The target is the terminase small subunit, or possibly one domain of it: MTEKEIKEEEQRITNLNEYYLELFCPPDEDNEGRKEFDKMKGLILNLARCEAGLEQLHEALQESGGIVLRHPRNPQLLKANPLNAEIVKQRAQMVNIMQMLERHLGSNADYEEDELNEFM

The starting design is a 64-residue minibinder: MREKARKAAKTLLRLSRRFAKRRERIAERRGNSEKKAEIGRRSISFFIRHAIDAIETLRIEERS

Here is the predicted structure of the unmutated complex.
């Protein structure tokens, strides 16, 4: 990765980490929520890193020619882009972290996912 | 394989909407940050793209 790409990823990680910290941070007066939030901080940072990394992998996939690659010297030779396998692995990790964070929220009386469920 | 890809896509979309709903509650309670709203919109769009890509990868494999 270039120096510019490394700096951009670091900034994205910082922005996402701050976003998720605010997303999960309880009200000031909720001391029990504060204890649970402290347990989540590591997961939140890992989620931010994983999401930023997946964005970089997706950009690299697009720049390298997409899902299927042509050999530069013999375009009849086709192969799967090796970035695909890494994207699938990191996506699974990201979903796992999101599920762990969801469990830390406890009872969720927010908007149910009826519209999404109907669509699915 | 088809069922597994559909479950992964459904899970990702469910989680993204749950996080988006929580963001709305934060905005109502603490006020809206345009920077945070933009970060969240990009993240949700990213999650939707990955759900679509999971399904599309399965369809490509079925054709081969």

All structures here are models, and every effect on binding comes from computation, not experiment.

## Step 1: Positions 14 and 19

In the binder's first helix, Arg14 to Val accompanies Phe19 to Met. Arg14 forms a salt bridge with the target's Glu102, while Phe19 lies against its Tyr20, Leu23, Phe24 and Met98.

The pair is predicted to impair binding and is dropped. Val14 meets Leu116, Met19 keeps all the ring's partners except Tyr20, and the binder's Arg22 now pairs with Glu102. Either replacement could be responsible.

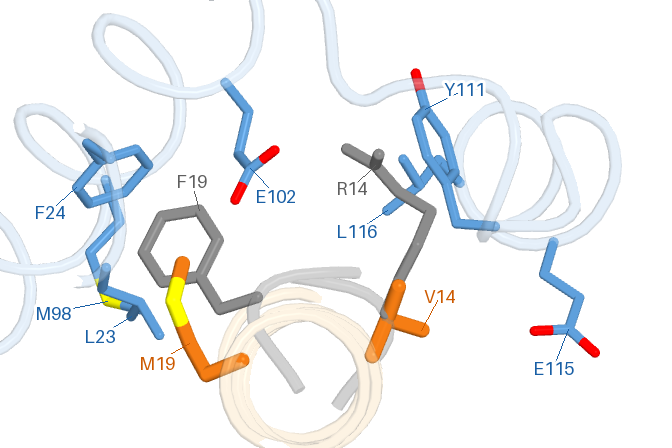
Phe19 to Met and Arg14 to Val near Leu23, Phe24, Met98 and Glu102, with old side chains gray, new ones orange and target residues blue. Only one of the repeated predictions is pictured each time, with dashes for its possible hydrogen bonds; the description keeps to bonds found in a majority of the models.

## Step 2: Positions 22 and 43

Arg22 to Phe, in helix 1, joins Ser43 to Val, in helix 2. Arg22 touches the target's Leu23 and Leu105 and hydrogen-bonds to the Leu23 backbone; Ser43 hydrogen-bonds to its Tyr20 and Glu51.

This variant ranks worse and cannot be placed reliably. Neither new side chain can supply those hydrogen bonds, a plausible cost.

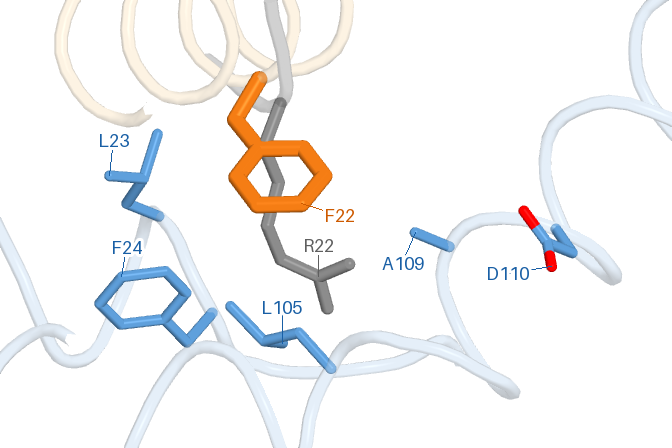
Arg22 to Phe beside the target's Leu23, Phe24 and Leu105.

## Step 3: Positions 9 and 17

Helix 1 receives Ala9 to Tyr and Arg17 to Trp. Ala9 has no lasting contact, and Arg17 only grazes the target's Glu113 and Leu116.

Affinity is expected to fall, so the starting design remains the current lead. The modelled arrangement becomes uncertain, and the sparse original contacts do not explain why.

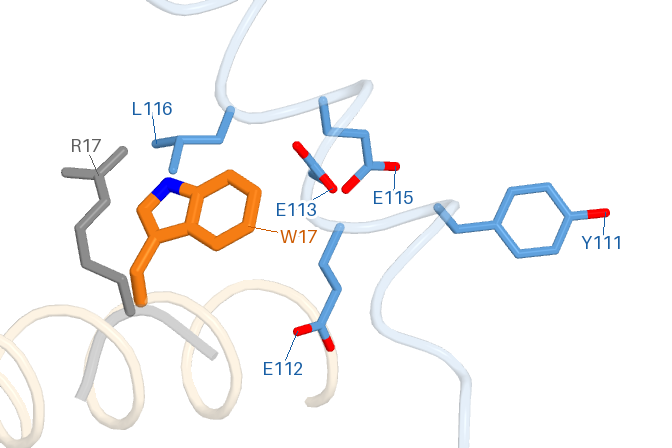
Arg17 to Trp near the target's Glu113 and Leu116.

## Step 4: Positions 10 and 15

Lys10 to Arg comes with Leu15 to Phe, both in helix 1. Lys10 has no regular partner; Leu15 rests against the target's Met98, Gln99 and Glu102.

The combination is predicted to be harmless but is not kept. Arg10 stays free, while Phe15 contacts Phe24, Leu47, Met98 and Glu102. The binder's Phe19 loses Tyr20 and Met98, perhaps offsetting the new ring's reach.

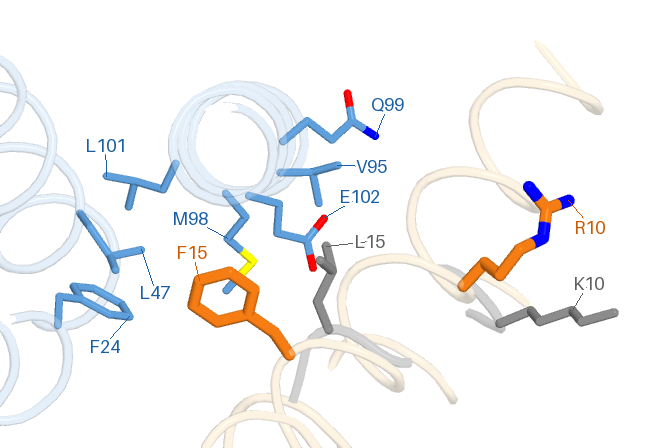
Leu15 to Phe and Lys10 to Arg, with the target's Phe24, Leu47, Met98 and Glu102.

## Step 5: Positions 15 and 35

Leu15 to Glu alters the same site, alongside Lys35 to Arg in helix 2, where lysine brushes the target's Asn15 and Glu18.

The variant ranks far worse, with no dependable placement. A carboxylate beside the target's Met98 and acidic Glu102 is the likelier culprit, though it is not tested alone.

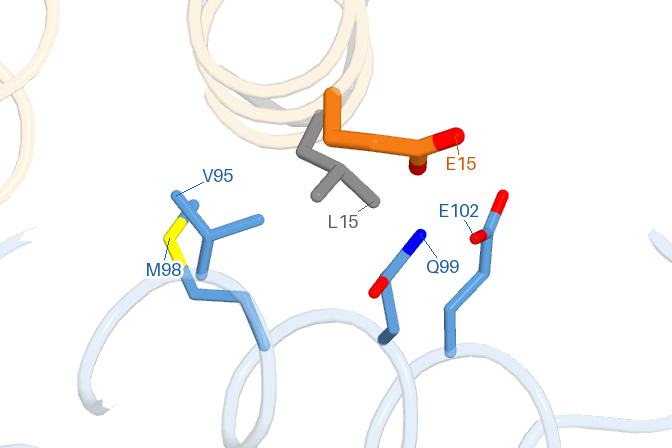
Leu15 to Glu, overlaid on the earlier pose, near the target's Met98 and Glu102.

## Step 6: Positions 15 and 46

Leu15 to Gln is paired with Phe46 to Lys. From helix 2, Phe46 covers the target's Glu51, Leu54, Glu55 and Met94.

These replacements are predicted to destabilize the complex greatly, and its geometry is unresolved. Both helices lose a nonpolar contact, which the nearby glutamates apparently cannot repay by attracting lysine.

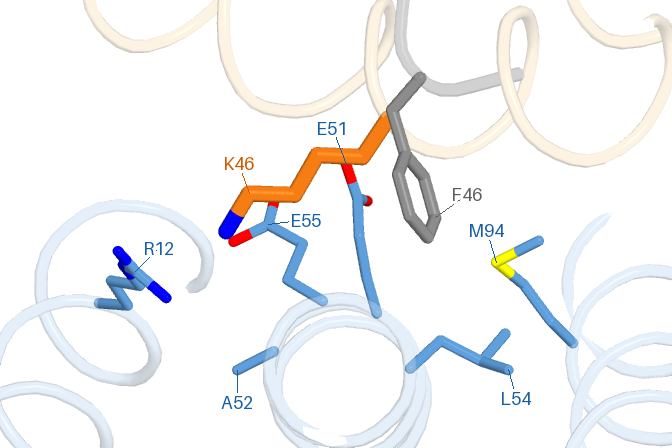
Phe46 to Lys, overlaid on the earlier pose, near the target's Glu51, Leu54, Glu55 and Met94.

## Step 7: Positions 15 and 50

Leu15 to Phe returns, now with His50 to Gln. In helix 2, His50 touches the target's Leu54 and Arg91, hydrogen-bonding to the latter.

The pair is predicted to improve binding and becomes the current lead. Phe15 nestles among Leu47, Met98, Leu101 and Glu102. Gln50, whose amide both donates and accepts hydrogen bonds, keeps histidine's partners and adds a bond to His58. Step 4 hints that glutamine matters, but neither replacement is isolated.

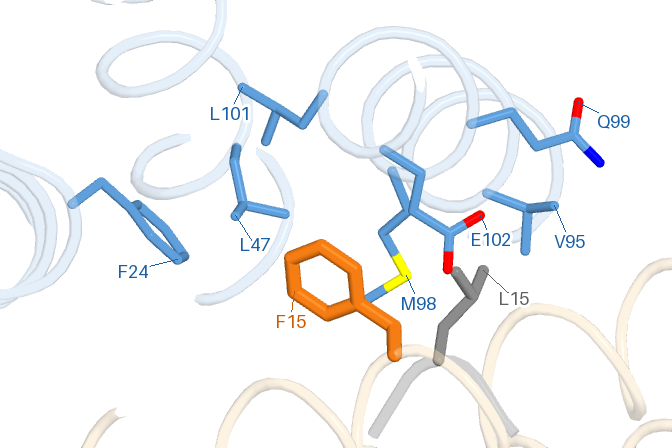
Leu15 to Phe among the target's Leu47, Met98, Leu101 and Glu102.

## Step 8: Positions 46 and 50

Phe46 to Tyr is combined with Gln50 to His. Phe46 now spans the target's Glu51, Leu54, Glu55 and His58, beside Gln50's bonds to His58 and Arg91.

A large loss of affinity is expected, and the pair is discarded. Tyr46 retains only Glu55; His50 touches Leu54 and Arg91 without either hydrogen bond. The added hydroxyl may fit poorly, compounding the loss of the amide.

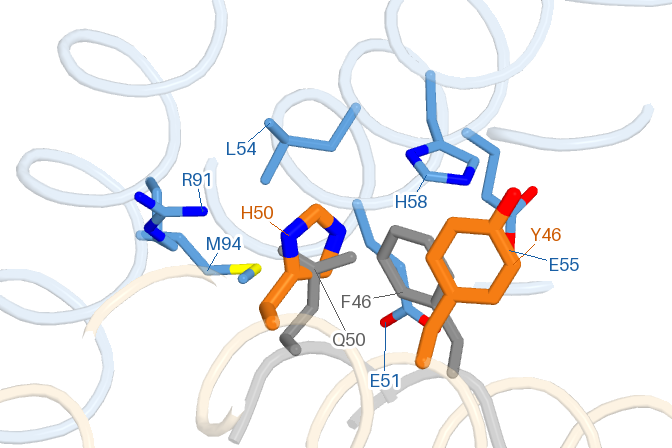
Phe46 to Tyr and Gln50 to His near the target's Leu54, Glu55, His58 and Arg91.

## Step 9: Positions 43 and 46

Phe46 to Tyr recurs with Ser43 to Ala, which removes a hydroxyl bonded to the target's Glu51.

This design ranks far worse, and its position on the target is unclear. Tyr46, common to two sharp declines, is suspect, although the missing serine bond may contribute.

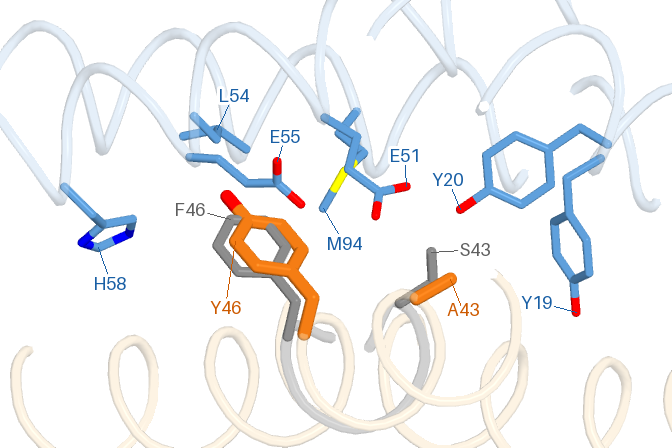
Phe46 to Tyr and Ser43 to Ala near the target's Tyr20, Glu51 and Leu54.

## Step 10: Position 18

Arg18 to Ile changes a helix 1 residue that now only skims the target's Glu102 and Leu105.

Predicted binding is essentially unchanged, and arginine stays. Ile18 leans against Glu102 while a few contacts elsewhere lapse, suggesting a tolerant edge position.

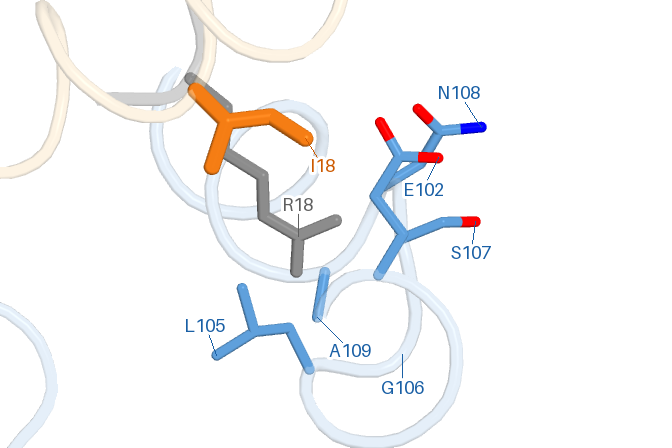
Arg18 to Ile beside the target's Glu102 and Leu105.

## Step 11: Positions 15 and 46

Phe15 to Gln and Phe46 to Leu remove the rings lying against the target's Leu47 and Met98 and its Leu54 and Glu55, respectively.

Together they are predicted to be very harmful. The binder sits differently: Gln15 merely grazes Arg91, Ala92 and Val95, and Leu46 reaches only Glu55 and His58. The rings probably help fix its orientation.

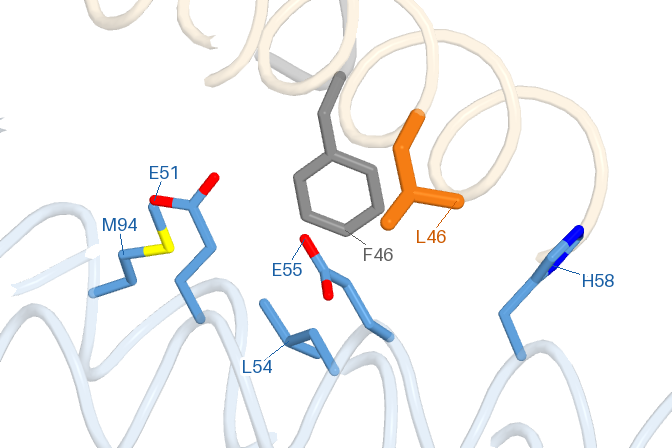
Phe46 to Leu near the target's Leu54, Glu55 and His58.

## Step 12: Positions 40 and 50

Helix 2 takes Gly40 to Met and Gln50 to Asn. Gly40 scarcely reaches the target's Tyr19; Gln50 contacts its Leu54, His58 and Arg91.

The ranking hardly moves, and the current lead stands. Met40 settles against Tyr19, while the shorter Asn50 loses Leu54 but preserves both hydrogen bonds. Either amide seems workable here.

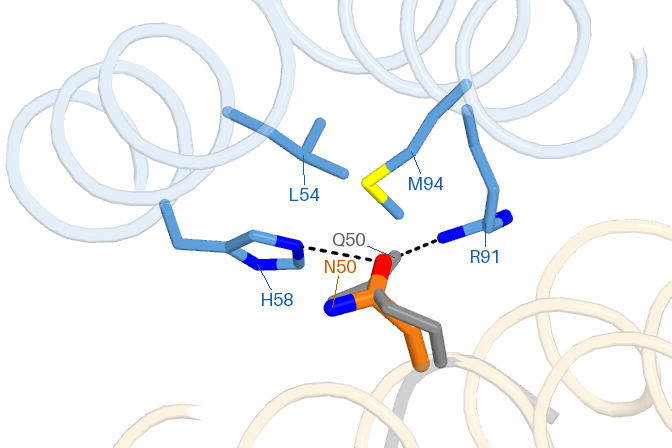
Gln50 to Asn near the target's Leu54, His58 and Arg91.

## Step 13: Position 32

Asn32 to Met alters the loop between the binder's helices, where asparagine has no consistent target contact.

This single replacement is expected to enhance affinity and is carried forward. Met32 lies against the target's Tyr19, and the binder's Arg30 gains a hydrogen bond to the target's Cys25 backbone. A flexible nonpolar chain on an aromatic ring plausibly extends the interface.

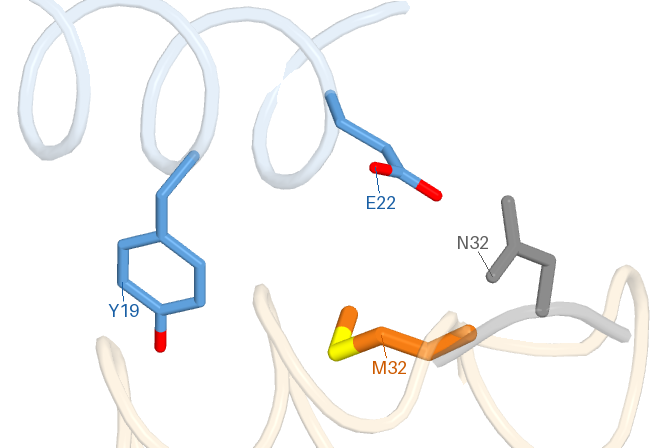
Asn32 to Met near the target's Tyr19 and Glu22, with the old binder overlaid on the new pose.

## Step 14: Position 29

Arg29 to Thr replaces a residue late in helix 1 that has no stable partner.

No appreciable effect on binding is predicted, and the replacement is set aside. Thr29 likewise stays clear of the target, which probably explains the indifference.

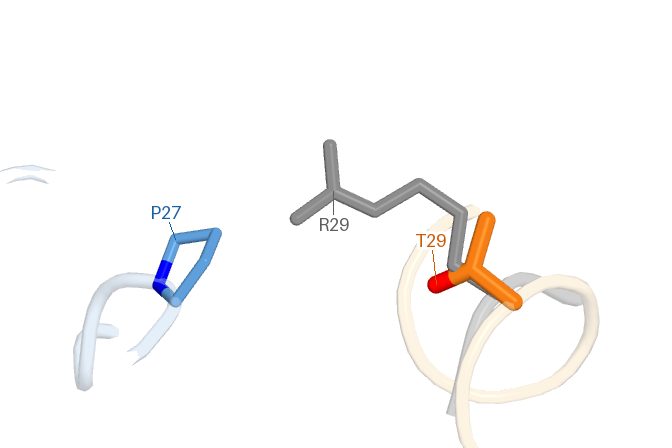
Arg29 to Thr near the target's Pro27.

## Step 15: Position 42

Arg42 to Glu reverses a charge in helix 2. Arg42 forms a salt bridge with the target's Glu55 but also presses against its like-charged Arg12.

The variant ranks about the same and is not adopted. Glu42 pairs with Arg12 instead, apparently trading one salt bridge for another.

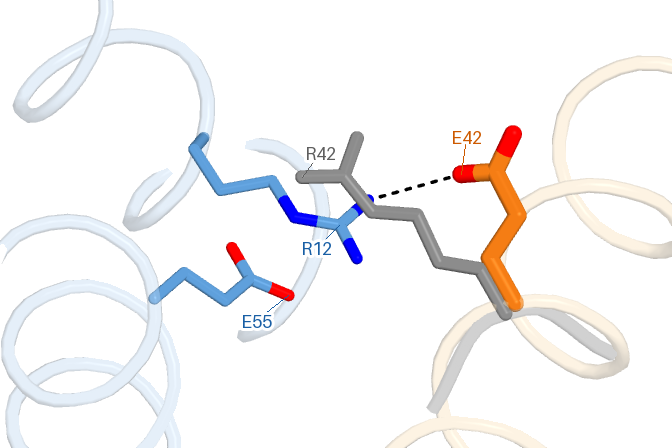
Arg42 to Glu with the target's Arg12 and Glu55.

## Step 16: Positions 21 and 42

Lys21 to Val, at a helix 1 site without steady contacts, accompanies Arg42 to Tyr, next to the target's Arg12 and Glu55.

Binding is predicted to suffer badly, so both are rejected. Val21 remains unengaged, Tyr42 touches Arg12, and the binder's Ile39 loses the target's Asn15 and Leu16. Position 42 may need a charge, though valine could also weaken its helix.

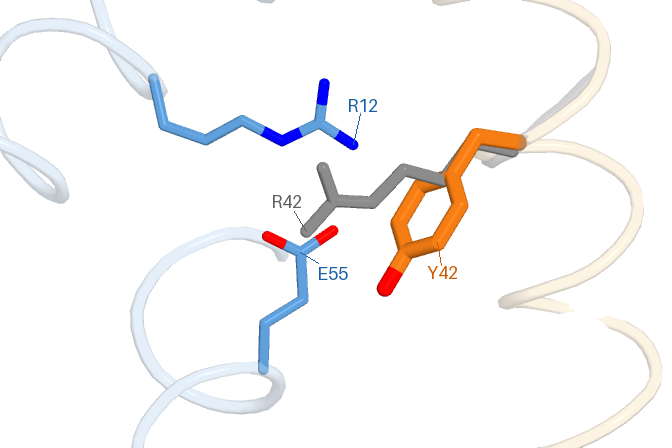
Arg42 to Tyr with the target's Arg12 and Glu55.

## Step 17: Positions 19 and 24

Phe19 to Val and Glu24 to Arg both fall in helix 1. Phe19 contacts the target's Tyr20, Leu23, Phe24 and Leu47; Glu24 has no lasting partner.

The pair is predicted to stabilize the complex and becomes the current lead. Val19 touches only Leu23, Arg24 stays free, and Met32 loses Tyr19. The binder's Phe15 regains Leu47, so valine may make room for that ring, which was absent in step 1. Arg24 might instead help through long-range attraction to this acidic target.

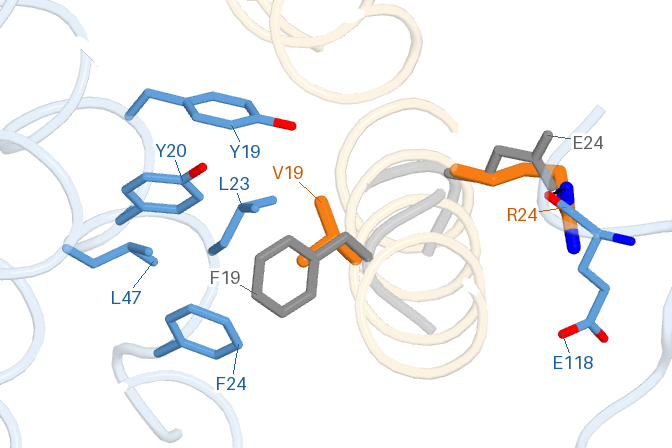
Phe19 to Val and Glu24 to Arg, with the target's Tyr20, Leu23, Phe24 and Leu47.

## Step 18: Positions 2 and 18

Arg2 to Ile joins Arg18 to Ile in helix 1. Arg2 has no steady contact, and Arg18 lightly brushes the target's Glu102, Leu105 and Asp110.

The replacements are predicted to be harmless and are not retained. Ile2 finds no partner and Ile18 again meets Glu102, consistent with both sites being peripheral.

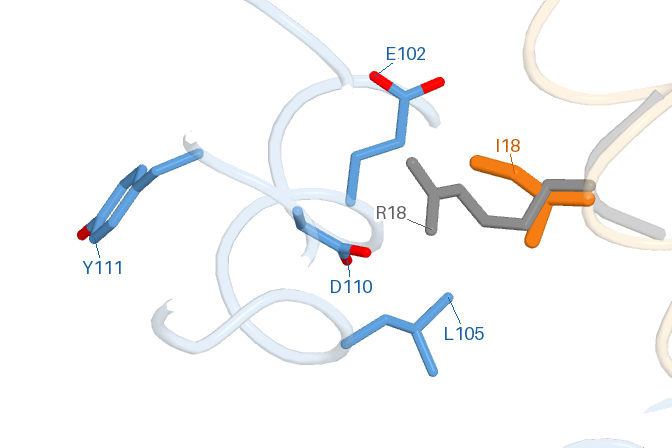
Arg18 to Ile near the target's Glu102, Leu105 and Asp110.

## What the predictions favor

The best design comes from step 17 and ranks far better than the start, with a confidently modelled interface. It carries Leu15 to Phe, Phe19 to Val, Glu24 to Arg, Asn32 to Met and His50 to Gln: MREKARKAAKTLLRFSRRVAKRRRRIAERRGMSEKKAEIGRRSISFFIRQAIDAIETLRIEERS

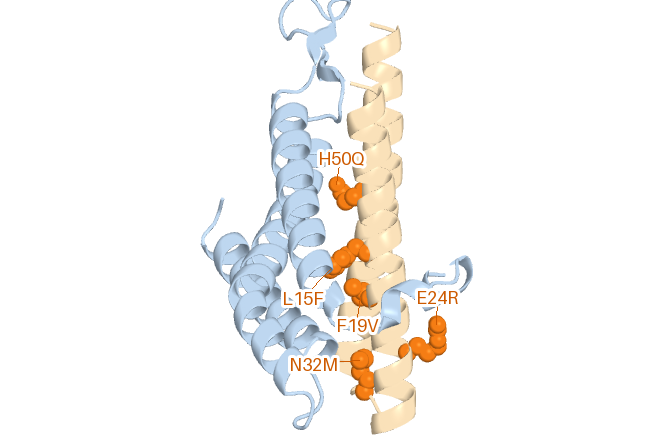
The final complex, with the target pale blue, the binder pale orange and side chains that differ from the start as orange spheres.

The predictions favor a nonpolar anchor on each binder helix: Phe15 against the target's Leu47, Met98 and Leu101, and Phe46 across its Glu51, Leu54, Glu55 and His58. Binder residues Leu12 and Phe47, never varied, add packing around the target's Met98. With Phe15 present, a small valine suffices at position 19, and methionine is favored at loop position 32, although its Tyr19 contact does not persist.

Around these, the models favor an amide at binder position 50 for the target's His58 and Arg91, Ser43 for its Tyr20 and Glu51, Arg22 for its Leu23 backbone, Arg14 for its Glu102, and either charge at position 42. Positions 2, 10, 18 and 29 appear tolerant.

The predictions argue against polar residues at 15, any tested substitute for Phe46, tyrosine at 42, and paired bulky aromatics at 9 and 17. All these warnings come from double replacements, so individual blame remains uncertain.